# Nanobody design against archaeal translation initiation factor 1A

Target, translation initiation factor 1A from Archaea: MADQDDGEQDIGRVKTPRGEQVLGIVLRKEGGGKYRVYCTDGNKRICRIPGSKKRGLWVKRDSVVLIEPWDIQGDEKGDIVESYSQAQTEWLEDRDYLDEISEFL

Starting nanobody, numbered sequentially along the chain: QVQLQESGGGLVQAGGSLRLSCKASGITISNYDLTWYRQAPGKERELVALIWRTGGIYTVDSVKGRFTISRDNVQNTVYLEMNNLKPEDTAVYYCNADNGKSDLDYWGQGTQVTVSS

Co-folded model of the target and the binder:
Amino acid sequence: MADQDDGEQDIGRVKTPRGEQVLGIVLRKEGGGKYRVYCTDGNKRICRIPGSKKRGLWVKRDSVVLIEPWDIQGDEKGDIVESYSQAQTEWLEDRDYLDEISEFL
Amino acid sequence: QVQLQESGGGLVQAGGSLRLSCKASGITISNYDLTWYRQAPGKERELVALIWRTGGIYTVDSVKGRFTISRDNVQNTVYLEMNNLKPEDTAVYYCNADNGKSDLDYWGQGTQVTVSS
Repeated sequence: MADQDDGEQDIGRVKTPRGEQVLGIVLRKEGGGKYRVYCTDGNKRICRIPGSKKRGLWVKRDSVVLIEPWDIQGDEKGDIVESYSQAQTEWLEDRDYLDEISEFL
Repeated sequence: QVQLQESGGGLVQAGGSLRLSCKASGITISNYDLTWYRQAPGKERELVALIWRTGGIYTVDSVKGRFTISRDNVQNTVYLEMNNLKPEDTAVYYCNADNGKSDLDYWGQGTQVTVSS
């Protein structure tokens, strides 16, 4: 896929990682609103959906997500701040954003 | 071959205490993230407590302050100290070891904890 202008009108804008953000794939629900996420930096994190996003985000096993690591224990904990549709996941994969988690896709 | 063996479960009155043990063989637990899960009848399995190989600890809010995960790398054993037990803690408790880089993990057979009111 070339870029967002012509070939991506149905997928919307695809947010990419900024700062310390990483992408990941949800391996399982851990209960209590927590998810185990395998991330592109090689870390598995316990992640939550922050309260401000709970009504707008729905994630399940195999969802591709954007993770904001916590300031404390950031290699181990994070917030899920976006989830991606299948089309958005393919967009990310085509641009090599998902190489580190490709075995799960 | 890798084996995780839980023990220490049983029947206990509300307010009581138990210590679960999970002895590992075939792996060195210091190289693994170690998790206790539980599953009550008719409910999904849920994480209770996790100790990362780095020593970081996560405990779910419903048991925070009552349950403590720890490990003994010399005995190759992970523990769950459970205090002030409540009937809602009744479940089968499972030990899990995960090496952090692959989807390969190991599970124990589980030990039953029953808390009577």

Every structure and outcome here reflects a model's prediction of the interface, and none is a laboratory measurement.

## Round 1: D103A

D103A, in the binder's CDR3, has a neutral influence on predicted binding. Asp103 rests against the target's helical Phe104, whereas alanine finds no lasting partner. That contact appears dispensable here, and the starting design remains the current lead.

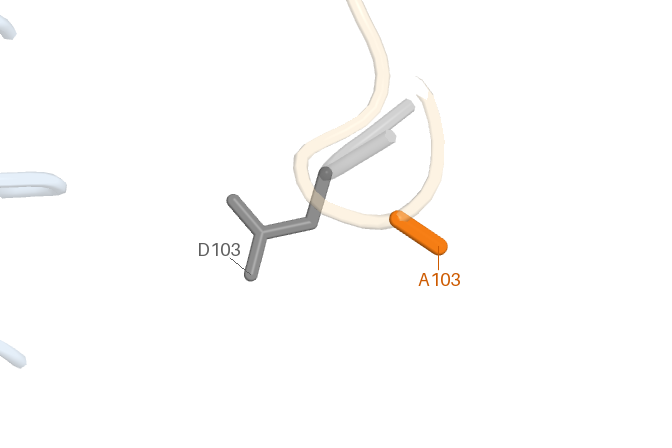
D103A, with the old binder overlaid on the new pose and no target residue near enough to draw; close-ups show old side chains in gray, new ones in orange and target residues in blue. In every panel, a dashed line is a polar contact in that particular model; the text counts only contacts that most of the models share.

## Round 2: G100S

Where G100S is made in CDR3, the binder's predicted affinity climbs. Gly100 only grazes the target's Tyr38, Gly42 and Lys44, but Ser100 forms a backbone hydrogen bond to Lys44. The binder's Lys101 also settles against the target's Glu103 and Phe104, and its Leu50 against Arg36. Replacing a flexible glycine may steady the loop. G100S joins the current lead.

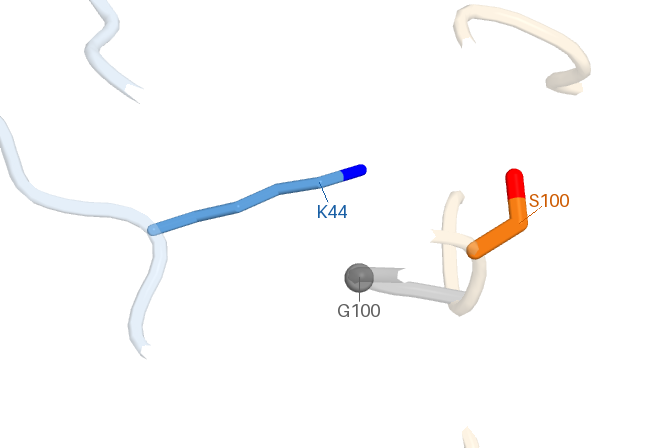
G100S beside the target's Lys44, with the old binder overlaid on the new pose.

## Round 3: L50V/T54R

When L50V/T54R is introduced into the current lead's CDR2, predicted binding declines sharply. Leu50 lies against the target's Arg36 and Ile46, which the shorter valine hardly reaches. Arg54 gives up threonine's hydrogen bond to the target's Glu76 and gains nothing steady, despite its complementary charge. The binder's Asp105 also loses its salt bridge to Arg28. Either substitution could be responsible, and neither is kept.

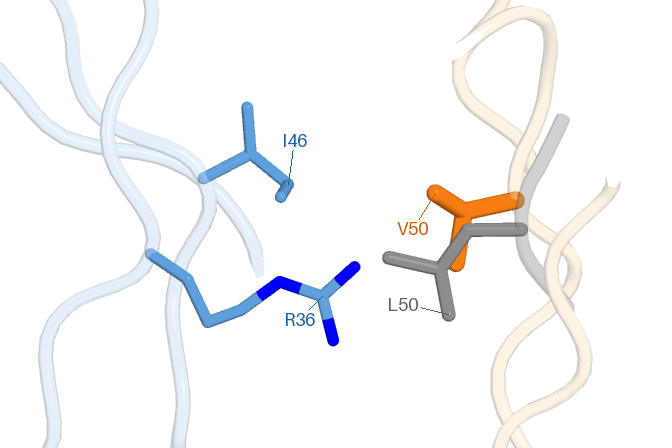
L50V with the target's Arg36 and Ile46.

## Round 4: D33F

The D33F change in CDR1 seems to hurt predicted binding badly. Asp33 sits at the edge of contact with the target's Arg36 and Lys44, and with phenylalanine there the binder cannot be placed with confidence. A negative charge near these basic side chains may matter more than the faint contact suggests. Asp33 stays.

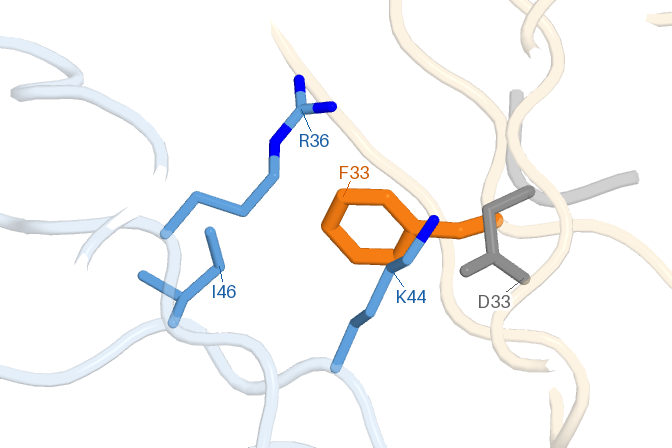
D33F with the target's Arg36, Lys44 and Ile46.

## Round 5: W52F/K101R

W52F/K101R, spanning CDR2 and CDR3, is predicted to disfavor binding. Trp52 hydrogen-bonds to the backbone of the target's Lys44 and leans on Ile46 and Glu76. Phenylalanine, smaller and lacking the ring NH, keeps only Glu76. Arg101 merely skims the target's Tyr38, Glu100 and Glu103, where lysine fits closely against Tyr38, Glu103 and Phe104. The binder's Ser100 loses its backbone bond too. Both sites loosen, and the pair is dropped.

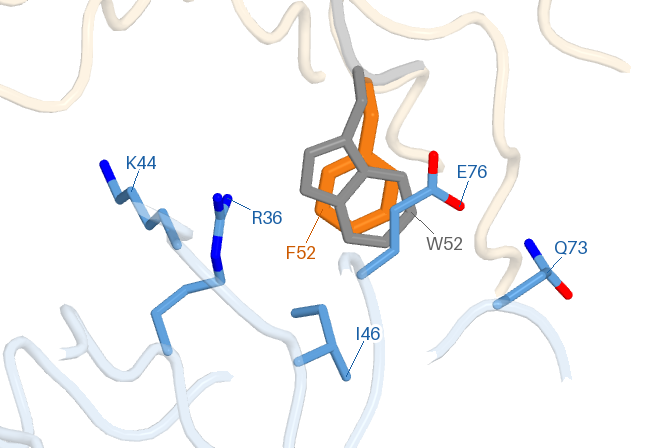
W52F with the target's Arg36, Lys44, Ile46, Gln73 and Glu76.

## Round 6: D33N

Where D33N is made, the binder's predicted affinity falls steeply. As with phenylalanine, the model finds no dependable placement for the binder. Asparagine is nearly the same size as aspartate, so bulk is an unlikely explanation. Both replacements remove the charge near the target's Arg36 and Lys44, which points to electrostatics. The current lead keeps Asp33.

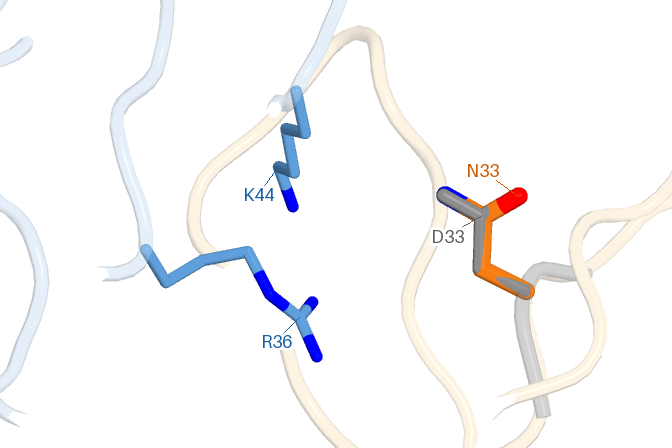
D33N with the target's Arg36 and Lys44.

## Round 7: I57T/S100P

When I57T/S100P is introduced into the current lead, predicted binding holds steady. In CDR2, position 57 loses its backbone hydrogen bond to the target's Gln73. In CDR3, Pro100 loses the bond to Lys44, and Lys101 leaves the target's Tyr38, Glu103 and Phe104. In exchange, the binder's Asn99 bonds to Lys44 through its backbone, and Asp98 pairs with Arg28 and Arg36. Gains and losses apparently cancel, and the pair is not kept.

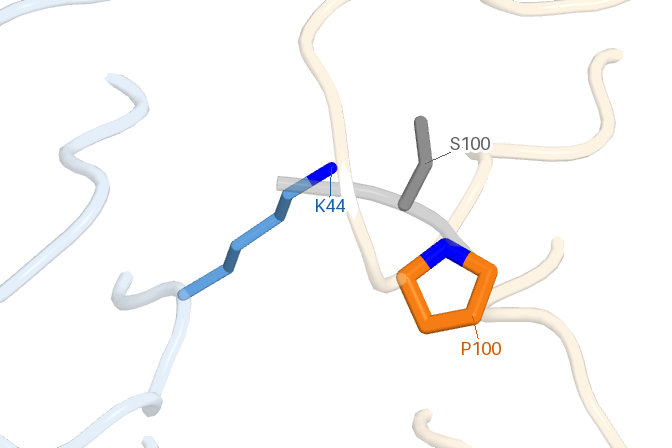
S100P beside the target's Lys44.

## Round 8: I57V

The I57V change seems to do nothing to predicted binding. Like threonine, valine gives up the backbone hydrogen bond to the target's Gln73 and only brushes that residue. With no other substitution to compensate, this suggests the bond contributes little. Ile57 stays.

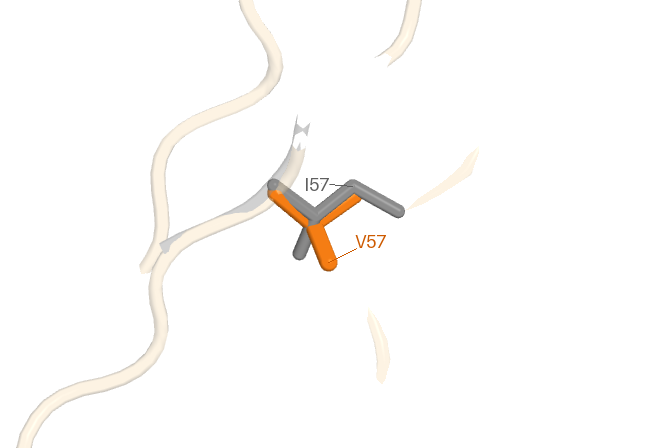
I57V, with no target residue near enough to draw.

## Round 9: D98E/S102G

D98E/S102G, within CDR3, is predicted to strongly favor binding. Asp98 forms a salt bridge only with the target's Lys44, while the longer Glu98 reaches Arg28, Arg36 and Lys44, a basic cluster on the target's strands. Gly102 gives up serine's backbone hydrogen bond to the target's Glu103.

Elsewhere in the binder, Asp33 now pairs with Lys44 and Thr35 hydrogen-bonds to Arg36. Trp52 trades its bond to the Lys44 backbone for close packing, and Thr54 releases Glu76. Glutamate's reach is a plausible cause of the gain, though glycine may help the loop adjust. Both substitutions enter the current lead.

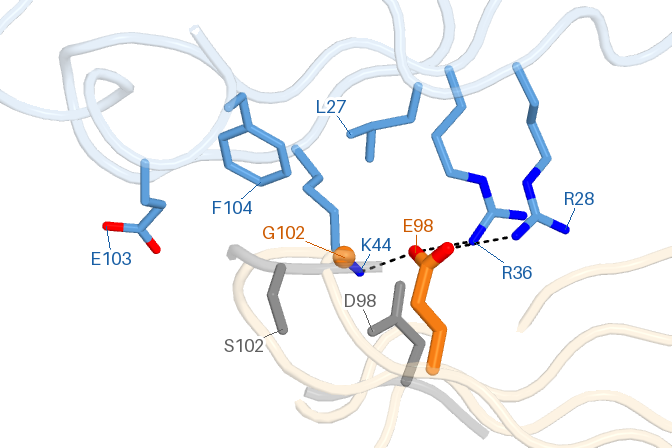
D98E/S102G with the target's Leu27, Arg28, Arg36, Lys44, Glu103 and Phe104.

## Round 10: E98W/D103L

Where E98W/D103L is made, the binder's predicted affinity drops. Trp98 lies across the target's Leu27, Arg28 and Arg36 but cannot replace glutamate's salt bridges. Leu103 removes a negative charge close to the target's Glu103, yet also loses touch with Phe104. The binder's Asn99 no longer makes a backbone hydrogen bond to Lys44. Lost charge pairing probably outweighs the new packing, and neither substitution is kept.

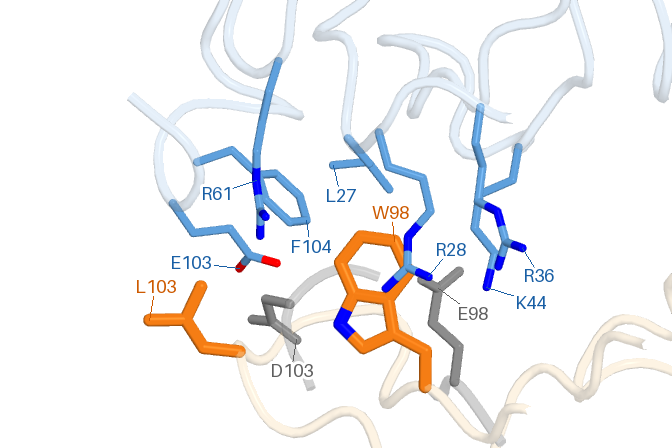
E98W/D103L with the target's Leu27, Arg28, Arg36, Lys44, Arg61, Glu103 and Phe104.

## Round 11: D105Q

When D105Q is introduced into the current lead's CDR3, predicted binding is essentially unchanged. The salt bridge from Asp105 to the target's Arg28 fades to a glancing contact, while the binder's Lys101 regains Phe104. Glu98 also pairs with Arg28, which may make this bridge expendable. Asp105 is retained.

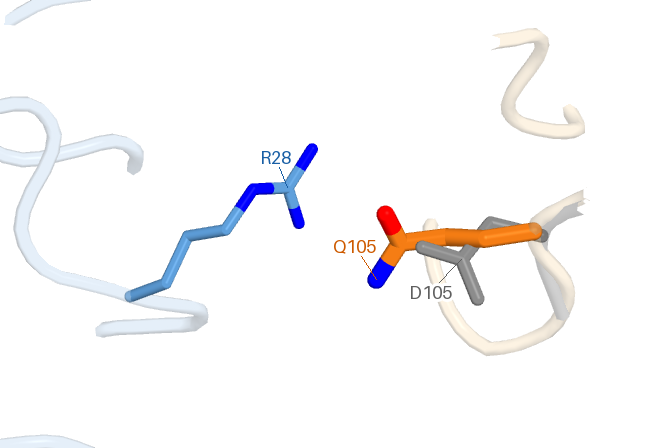
D105Q with the target's Arg28.

## Round 12: K101R/G102M

The K101R/G102M change seems to do serious harm to predicted binding. Arg101 keeps lysine's salt bridge to the target's Glu103 and hydrogen-bonds to Tyr38. Met102 finds no steady partner, where glycine lightly touches Leu27, Lys44 and Phe104. The binder's Glu98 loses Arg28, and Asn99 loses its backbone bond to Lys44. CDR3 appears disturbed, but the blame cannot be assigned to either substitution. Both are discarded.

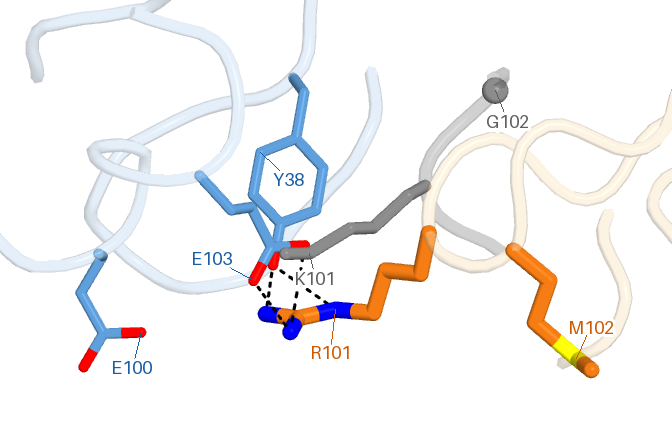
K101R/G102M with the target's Tyr38, Glu100 and Glu103, the old binder overlaid on the new pose.

## Round 13: E98W

E98W on its own is predicted to strongly disfavor binding. Tryptophan again replaces the salt bridges with packing against the target's Leu27, Arg28 and Arg36, and the whole pose shifts. The binder's Leu50 leaves Ile46, Asn99 leaves Lys44 and Lys101 leaves Tyr38. This isolates position 98 as important, although the contacts do not explain why the loss is milder alongside D103L. Glu98 stays.

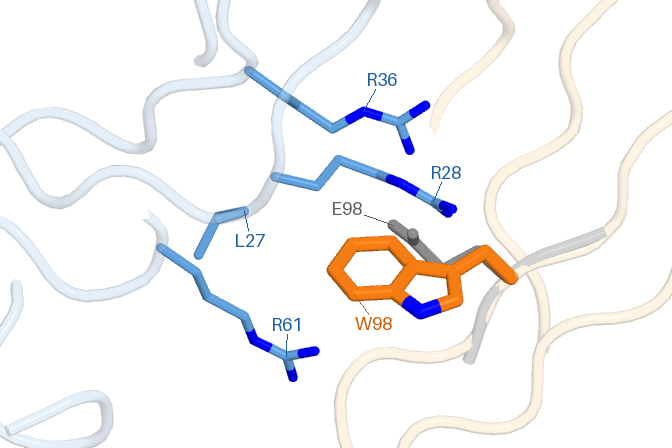
E98W with the target's Leu27, Arg28, Arg36 and Arg61, the old binder overlaid on the new pose.

## Round 14: G56S/D103A

Where G56S/D103A is made, the binder's predicted affinity rises. In CDR2, Gly56 scarcely meets the target's loop residue Glu76, whereas Ser56 hydrogen-bonds to it. Ala103 keeps the contact with Phe104 and removes the like charge near the target's Glu103. The binder's Lys101 gains Phe104 and a salt bridge to the target's Glu100.

D103A alone was neutral in round 1, but CDR3 has changed since then, so either substitution may contribute. Both are carried into the current lead.

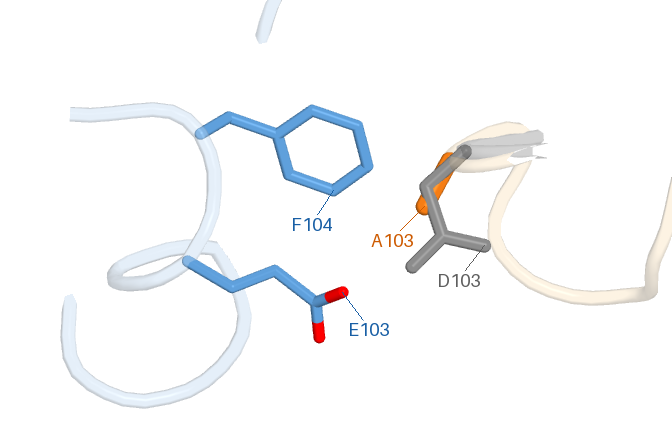
D103A with the target's Glu103 and Phe104.

## Round 15: W52F/Y58D

When W52F/Y58D is introduced into the current lead's CDR2, predicted binding declines steeply. Trp52 covers the target's Lys44, Arg45, Ile46 and Glu76, of which phenylalanine keeps only Ile46 and Glu76. Asp58 gains a salt bridge to Lys34 and stays against Lys77, but loses tyrosine's contact with Ile46. The binder's Thr35 and Tyr37 also lose their hydrogen bonds to Arg36. The new charge pair apparently cannot make up for the lost aromatic surface, and the current lead stands.

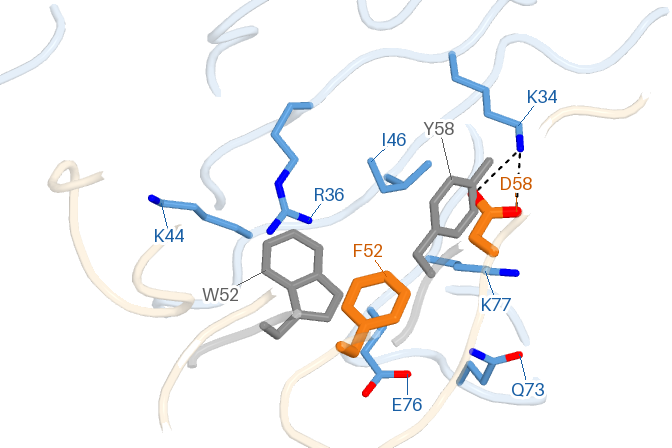
W52F/Y58D with the target's Lys34, Arg36, Lys44, Ile46, Gln73, Glu76 and Lys77.

## Round 16: E98I

The E98I change seems to weaken predicted binding. Isoleucine forms none of glutamate's salt bridges and only grazes the target's Arg28 and Arg36. The binder's Asn99 loses its bond to Lys44, Lys101 loses the target's Glu100, and Ala103 loses Phe104. Together with the tryptophan results, this suggests that the basic cluster needs an acidic partner, which may also anchor the rest of CDR3. Glu98 is kept.

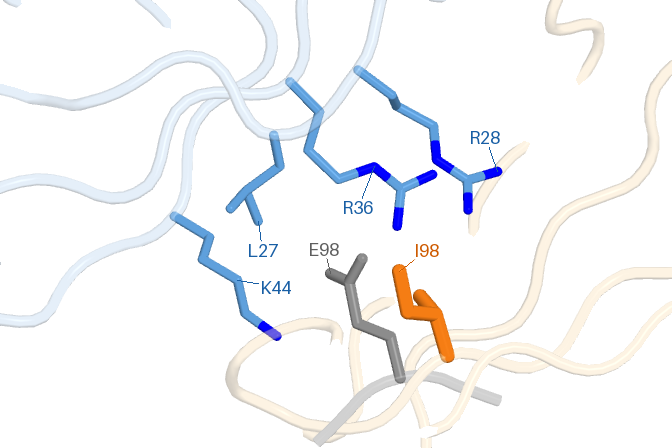
E98I with the target's Leu27, Arg28, Arg36 and Lys44.

## Round 17: N99P

N99P, within CDR3, is predicted to disfavor binding by a wide margin. Proline preserves the backbone hydrogen bond to the target's Lys44, so the local contact does not explain the result. Farther away, the binder's Asp33 switches from Lys44 to Arg36, and Thr35 and Tyr37 lose their bonds to Arg36. Proline's rigid backbone may force this rearrangement. Asn99 stays.

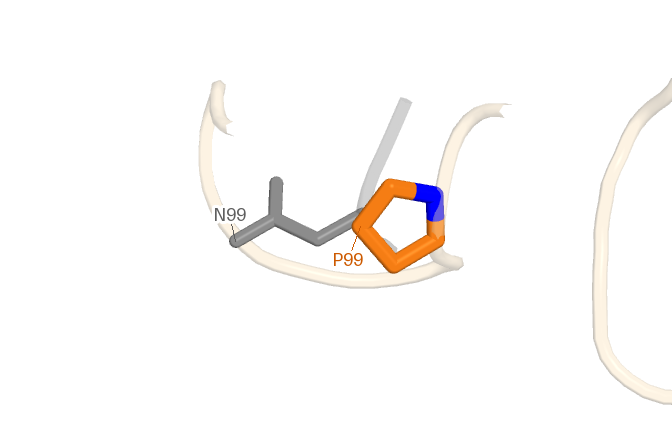
N99P, with no target residue near enough to draw.

## Round 18: Y58V/D105G

Where Y58V/D105G is made, the binder's predicted affinity drops sharply. Val58 still meets the target's Ile46 and Lys77, though with a smaller side chain, and Gly105 abandons the salt bridge to Arg28. The binder's Leu50, Lys101 and Ala103 lose contacts as well. D105Q gave up the same bridge at no evident cost, so the missing aromatic ring or glycine's flexibility is a likelier cause. Neither substitution is kept.

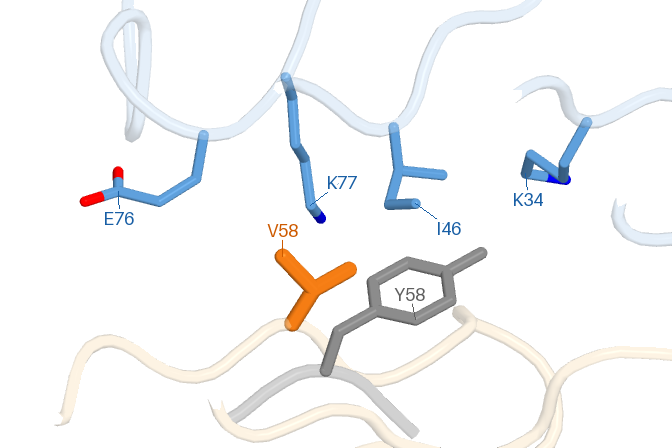
Y58V with the target's Lys34, Ile46, Glu76 and Lys77.

## Round 19: S56H

When S56H is introduced into the current lead, predicted binding stays level. Histidine keeps the hydrogen bond to the target's Glu76 and also rests against it, while the binder's Arg53 comes near the like-charged Lys44. Position 56 seems to accept either polar side chain, and Ser56 is retained.

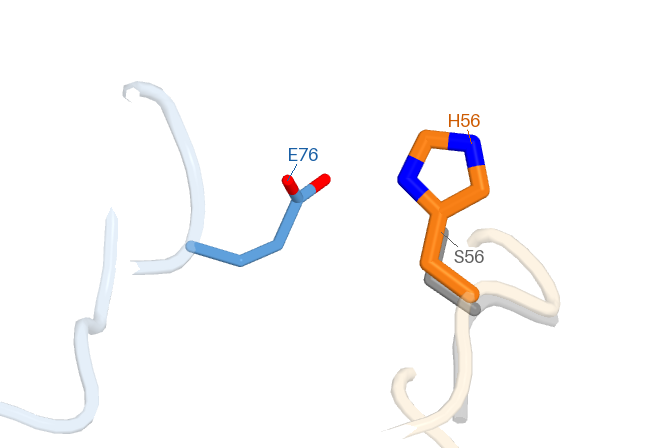
S56H with the target's Glu76.

## Final design

The best design overall is the lead from round 14, carrying G56S/D98E/G100S/S102G/D103A. It is predicted to bind far better than the starting nanobody, with a confidently modelled interface.

Final sequence: QVQLQESGGGLVQAGGSLRLSCKASGITISNYDLTWYRQAPGKERELVALIWRTGSIYTVDSVKGRFTISRDNVQNTVYLEMNNLKPEDTAVYYCNAENSKGALDYWGQGTQVTVSS

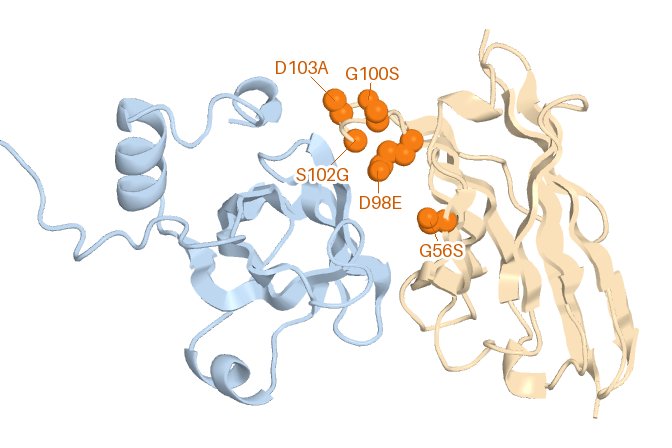
The final complex, with the target in pale blue, the binder in pale orange and side chains that differ from the start as orange spheres.

## What the target wants from a binder

Above all, the predictions favor acidic side chains facing the target's Arg28, Arg36 and Lys44. On the binder, that means a glutamate at 98, long enough to span the cluster, and an aspartate at 33. Hydrophobic replacements at 98 are disfavored, and even asparagine is poorly tolerated at 33. The salt bridge from the binder's Asp105 appears optional.

Around the target's Ile46, the favored designs keep large side chains in CDR2: Leu50, Trp52 and Tyr58. Every variant that shrinks one is predicted to bind less well, though always alongside another substitution. A hydrogen-bonding serine or histidine at 56 suits the target's Glu76. The binder's Thr35, Tyr37 and Leu47, never varied, hold the target's Arg28, Glu30 and Arg36 between them.

In CDR3, the predictions favor Asn99 and Ser100 making backbone bonds to the target's Lys44, and Lys101 facing its Glu100 and Glu103. Small, uncharged residues follow at 102 and 103 in the best design. Proline at 99 is best avoided, and arginine at 101, tried only in pairs, appears only in designs predicted to bind more weakly.